Researcher: The target is the DUF1488 domain-containing protein from Segnochrobactrum spirostomi.

Target sequence: MTLAFPNPSRSLDKMRNAVRFTGYDGMFEVPFLVDVRALVKSPVELRMSDSLETACLDTFDSMRNVIYAAAAKAYQNGRSAPYILTAADIR

Starting nanobody, numbered sequentially along the chain: QVQLQESGGGLVQAGGSLRLSCAASGNTSILPIMGWYRQAPGKEREFVAAITSKGNTFYADSVKGRFTISRDNAKNTVYLQMNSLKPEDTAVYYCASLNEDYWGQGTQVTVSS

Modelled complex:
């Protein structure tokens, strides 16, 4: 089974401190999160500013291929939902 | 692996300007977010400015209005234009990748009164 990412949308989930995105396993929608700290390792000042969303989403967009590969790996390696990708997962 | 190389530091009088450059080489995908930090003697390294691959910029309050960060994605190079320099801007300036732990070796900026 091949996980696909035909929907390019993503959003910052401020409560979970992660960027939300979606993959598809055939007809089934598979929700994913990637931790903000996997996207931006900057000092606290940047993470606490109104600029965090912009930095995280710009970084996500630049790293789509890496993030999608890590999501597929997490899904195929028998990890259970919720799928939350860390810095270790995208390296 | 990525190497970051700073240039453009030097000695300048208060009120003057300098432009720093940081070139990335190695395994050279465009780095998603690049920035500058500085460290004065006896002090902790502090954030100065950052820029994303899409050109969105962020600045420490102490440099807003005086410093401008920019980048050239084709050259994988980030610039820091520093205007209206003050003696308290004296530090070693480091280029960094803010989404990875890549750091340059630093370039000295000295602002004389």
């Amino acid at each position: 089974m091949t996980l696909a990412f035909p929907n390019p949308s993503r959003s910052l989930d401020k409560m979970r401190n992660a960027v939300r995105f979606t993959g598809y396993d055939g007809m089934f929608e598979v929700p994913f999160l990637v931790d903000v700290r996997a996207l931006v390792k900057s000092p606290v000042e940047l993470r606490m500013s109104d600029s965090l969303e912009t930095a995280c989403l710009d970084t996500f967009d630049s790293m789509r291929n890496v993030i999608y590969a890590a999501a597929a790996k997490a899904y195929q390696n028998g990890r259970s939902a919720p799928y939350i990708l860390t810095a270790a997962d995208i390296r | 692996q990525v190497q970051l190389q700073e240039s453009g530091g030097g000695l300048v009088q208060a009120g003057g300007s300098l432009r720093l450059s940081c070139a990335a080489s190695g395994n050279t995908s465009i780095l998603p977010i690049m920035g500058w930090y500085r460290q004065a003697p006896g002090k902790e390294r502090e954030f100065v400015a950052a820029i994303t691959s899409k050109g969105n910029t962020f600045y420490a309050d102490s440099v807003k209005g005086r410093f401008t960060i920019s980048r050239d994605n084709a050259k994988n190079t980030v610039y820091l234009q520093m205007n209206s320099l003050k003696p308290e801007d004296t530090a070693v300036y480091y280029c960094a990748s803010l989404n990875e732990d890549y750091w340059g070796q630093g370039t000295q900026v000295t602002v004389s009164s």

Modeller: All structures and binding effects here are computed, and would need experiments to confirm them.

Researcher: What does I33L in the binder's CDR1 do?

Modeller: Predicted binding is essentially unchanged. Ile33 only grazes the target's Leu46, Ala55 and Thr59, while leucine rests against Val40 and Ala55. The closer contact brings no clear benefit, so the starting design remains the current lead.

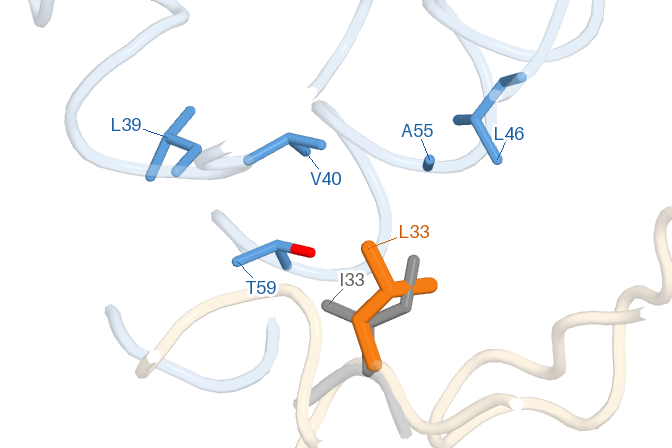
I33L beside target Val40 and Ala55, with the old side chain gray, the new one orange and target residues blue. Throughout, dashed lines are the polar contacts of just the one model drawn; the discussion ignores those that don't recur across predictions.

Researcher: And S53E, in CDR2?

Modeller: Computed binding goes up, and this becomes the current lead. Glutamate keeps serine's hydrogen bond to target Ser62. Elsewhere, binder Ile30 and Phe47 gain contact with target Met63 and Glu45 respectively, while binder Leu98 leaves target Ser42. The benefit may come from this resettling of the interface.

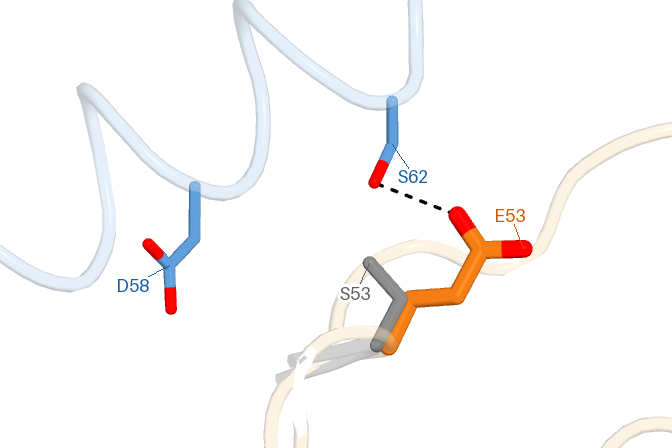
S53E with target Asp58 and Ser62.

Researcher: What about T52L, next door?

Modeller: Predicted binding is much weaker. Thr52 lies against target Asp58 and hydrogen-bonds to it. Leucine has no hydroxyl to offer that carboxylate, and the variant has no reliable binding pose.

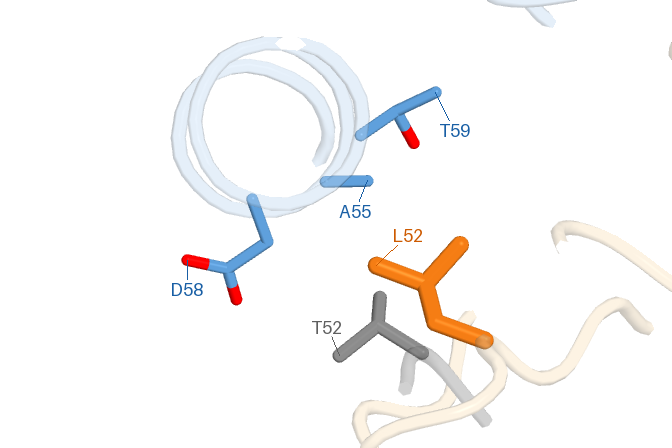
T52L with target Ala55, Asp58 and Thr59.

Researcher: How does T52I compare?

Modeller: The predicted effect is strongly negative too, and the placement is uncertain. Isoleucine branches like threonine but cannot make its hydrogen bond to target Asp58, which suggests that branching alone is insufficient.

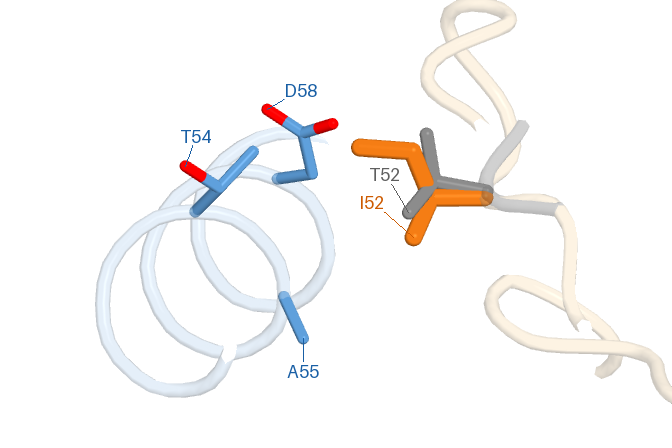
T52I laid onto the earlier design's pose, with target Thr54, Ala55 and Asp58.

Researcher: What happens with L98K in CDR3?

Modeller: Computed binding goes down sharply. Leu98 forms a backbone-to-backbone hydrogen bond with target Lys41. Lysine could in principle keep it, yet no dependable pose emerges. A charge may be unwelcome here.

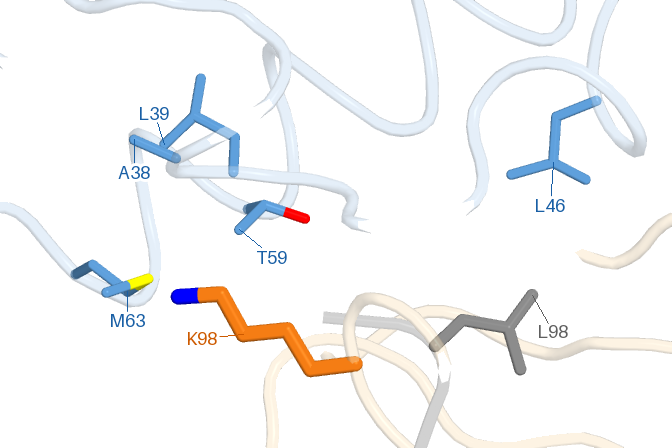
L98K laid onto the earlier design's pose, with target Leu39, Leu46 and Met63.

Researcher: The next step is P32S, in CDR1.

Modeller: Predicted binding is reduced. Pro32 sits against target Thr59, Ser62 and Met63, whereas serine offers just a hydrogen bond to Ser62. Binder Ile30 and Phe47 also lose their contacts. New salt bridges, from binder Lys54 to target Asp58 and binder Glu100 to target Lys41, apparently cannot make up for the lost packing.

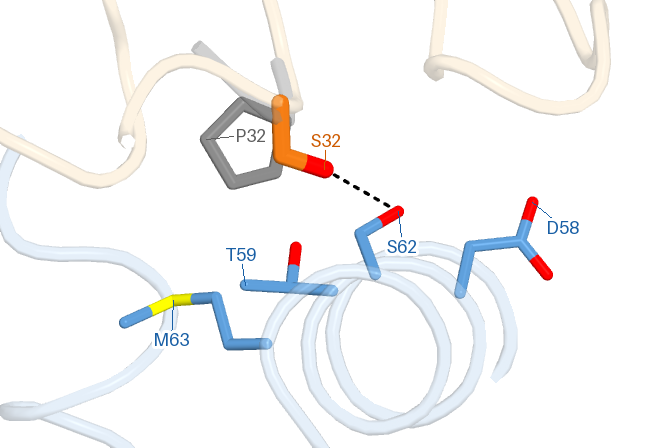
P32S with target Thr59, Ser62 and Met63.

Researcher: And T52R?

Modeller: Predicted binding is far weaker, with no trustworthy pose. Arginine could in theory pair with target Asp58, but it is much longer than threonine. Together with leucine and isoleucine, this suggests the site needs a side chain both small and polar.

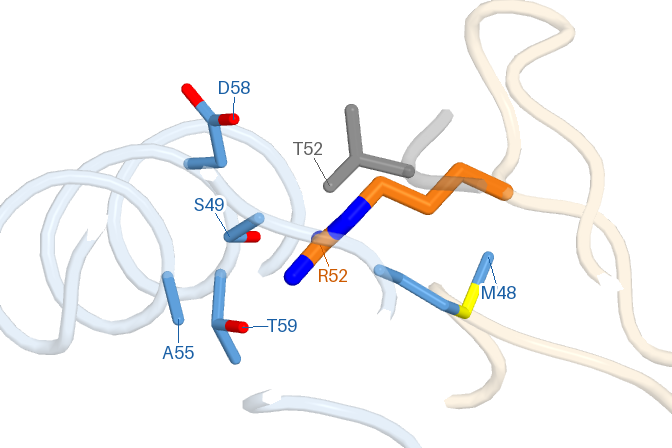
T52R with target Ala55, Asp58 and Thr59.

Researcher: What does L98I give?

Modeller: A large drop in computed binding. The pose is too uncertain to say whether the backbone bond to target Lys41 survives. Isoleucine matches leucine in size and hydrophobicity, so shape probably matters here.

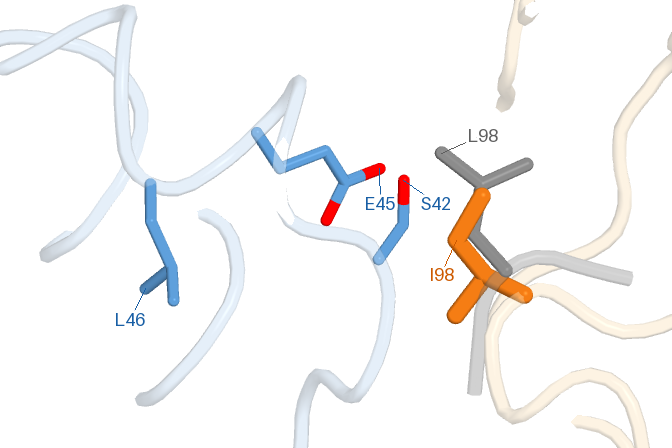
L98I with target Ser42, Glu45 and Leu46.

Researcher: How does N56S in CDR2 fare?

Modeller: Predicted binding is improved, so the current lead now carries S53E and N56S. Serine keeps asparagine's hydrogen bond to target Asp58 but gives up its contact with Thr54. Binder Ile30, Pro32 and Lys54 also lose some packing. These losses do not explain the gain, though a shorter side chain may make the same bond more easily.

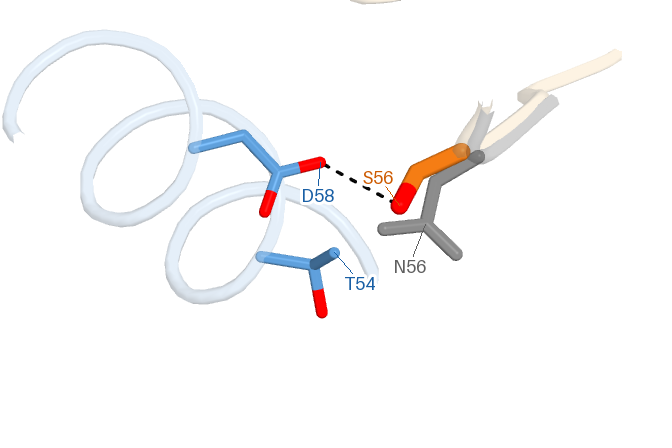
N56S with target Thr54 and Asp58.

Researcher: What about L98F?

Modeller: The predicted effect is strongly negative. In the current lead, Leu98 touches target Ser42 as well as bonding to the Lys41 backbone. Phenylalanine yields no convincing pose, perhaps because its rigid ring fits poorly where leucine sits.

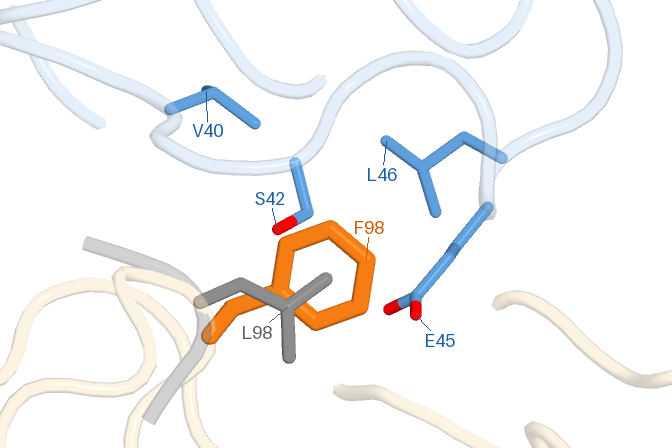
L98F with target Val40, Ser42, Glu45 and Leu46.

Researcher: And D101L, further along CDR3?

Modeller: Computed binding goes down. Asp101 only brushes target Lys41, while leucine lies against it. Removing a negative charge near that lysine may cost more than the packing returns.

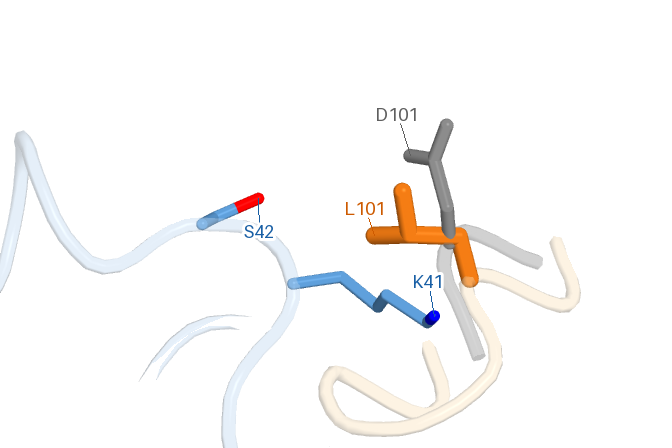
D101L with target Lys41 and Ser42.

Researcher: What does I33L do on the current lead?

Modeller: This time predicted binding is weaker. Leucine trades isoleucine's faint contacts with target Leu39, Ala55 and Thr59 for packing against Val40, and binder Glu100 loses a salt bridge to target Arg91. That loss may be why a previously neutral change now carries a cost.

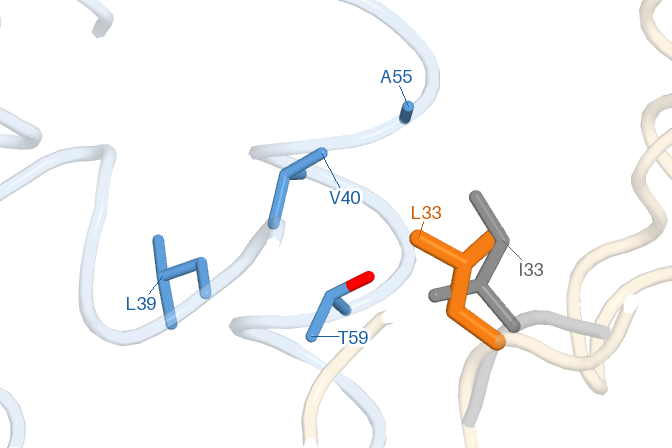
I33L with target Leu39, Val40, Ala55 and Thr59.

Researcher: Next is F58Y, in CDR2.

Modeller: Predicted binding is greatly reduced. Phe58 rests on Ser51, Thr54 and Ala55 of a target helix. Tyrosine adds only a hydroxyl, yet has no reliable pose. The ring's tip may lack room or a polar partner.

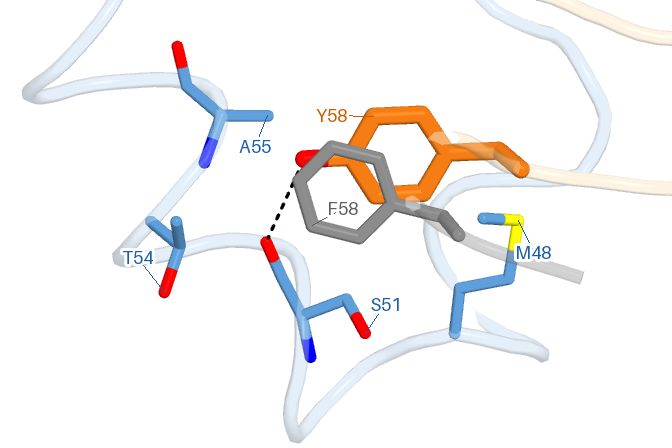
F58Y with target Ser51, Thr54 and Ala55.

Researcher: What about P32L?

Modeller: Computed binding goes down steeply. Proline contacts target Thr59 and Met63; leucine keeps Met63 but swaps Thr59 for Ser62, and binder Ile33 gains contact with target Val40. Both replacements for proline lose Thr59, so its compact ring may provide the fit or hold the loop in shape.

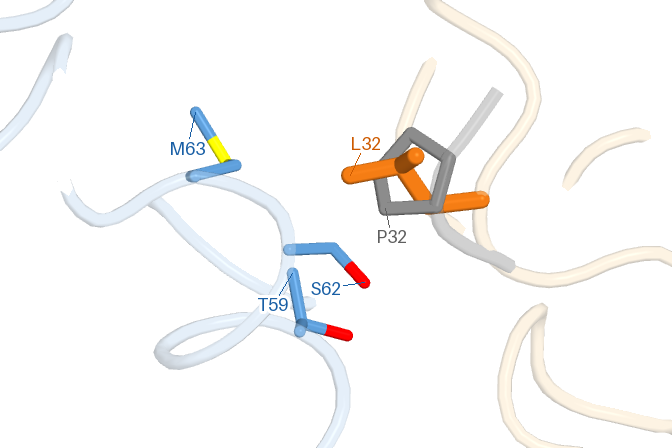
P32L with target Thr59, Ser62 and Met63.

Researcher: What comes of N99Y in CDR3?

Modeller: Predicted binding is stronger, and the change joins the current lead. Asn99 only skims the target. Tyrosine packs against target Leu39, Thr59, Met63 and Ile90, and makes a hydrogen bond involving backbone with Arg91. Filling this largely hydrophobic patch seems to outweigh losing binder Glu100's salt bridge to Arg91.

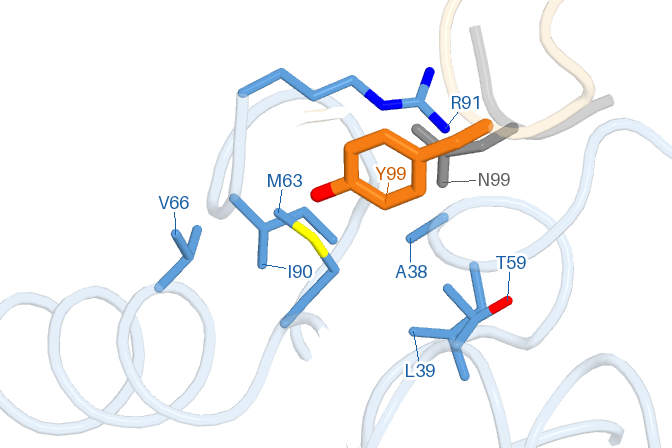
N99Y with target Leu39, Thr59, Met63, Ile90 and Arg91.

Researcher: And L98Y beside it?

Modeller: The predicted effect is negative, and large. Tyrosine keeps the backbone bond to target Lys41, adds another to Ser42, and lies against Ser42 and Pro43. Binder Ile30 regains target Met63, while binder Glu100 loses contact with target Arg91. These mostly added contacts do not explain the drop, but it fits a preference for leucine's shape.

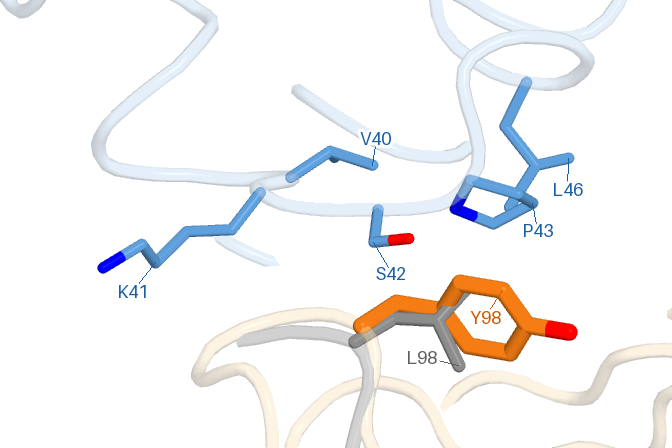
L98Y with target Lys41, Ser42 and Pro43.

Researcher: What does E53V do in CDR2?

Modeller: Predicted binding is much weaker. Glu53 hydrogen-bonds to target Ser62, whereas valine hardly reaches it. Serine and glutamate both make that bond, so a polar partner appears important.

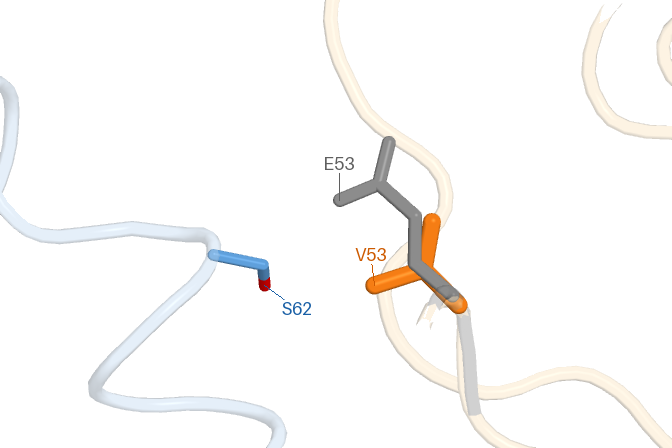
E53V with target Ser62.

Researcher: Which design is best overall?

Modeller: The one combining S53E, N56S and N99Y. Its predicted binding is far stronger than the starting design's, and its interface is modelled with confidence.

Final sequence: QVQLQESGGGLVQAGGSLRLSCAASGNTSILPIMGWYRQAPGKEREFVAAITEKGSTFYADSVKGRFTISRDNAKNTVYLQMNSLKPEDTAVYYCASLYEDYWGQGTQVTVSS

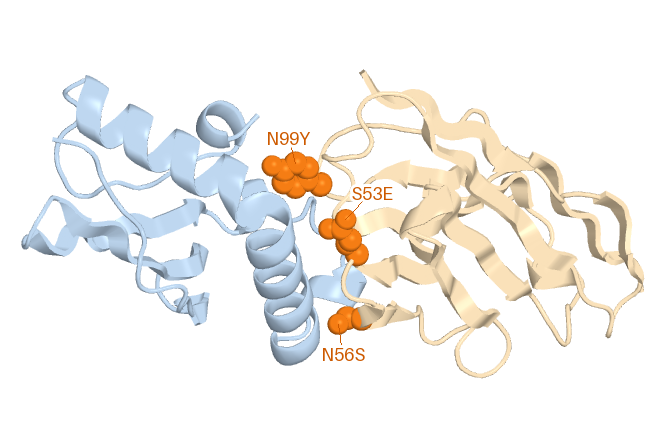
The final complex, with the target pale blue, the binder pale orange and side chains that differ from the start as orange spheres.

Researcher: What does this target want from a binder?

Modeller: The predictions favor polar partners for target Asp58 and Ser62. In the binder, that means small hydroxyl side chains, Thr52 and Ser56, at Asp58, and Glu53 at Ser62. Lys54 adds a salt bridge to target Asp61, though no step tests it.

They also favor well-fitted packing: binder Tyr99 against target Leu39, Thr59, Met63 and Ile90, Pro32 against Thr59 and Met63, and Phe58 against Leu46, Ser51, Thr54 and Ala55. Binder Leu98, whose backbone bonds to target Lys41, is preferred over every replacement tried.

The predictions argue against larger or nonpolar side chains at binder position 52, valine at 53, a hydroxyl on the ring at 58, and replacing Pro32 or Leu98. Leucine at 33 or 101 adds contact without improving computed binding.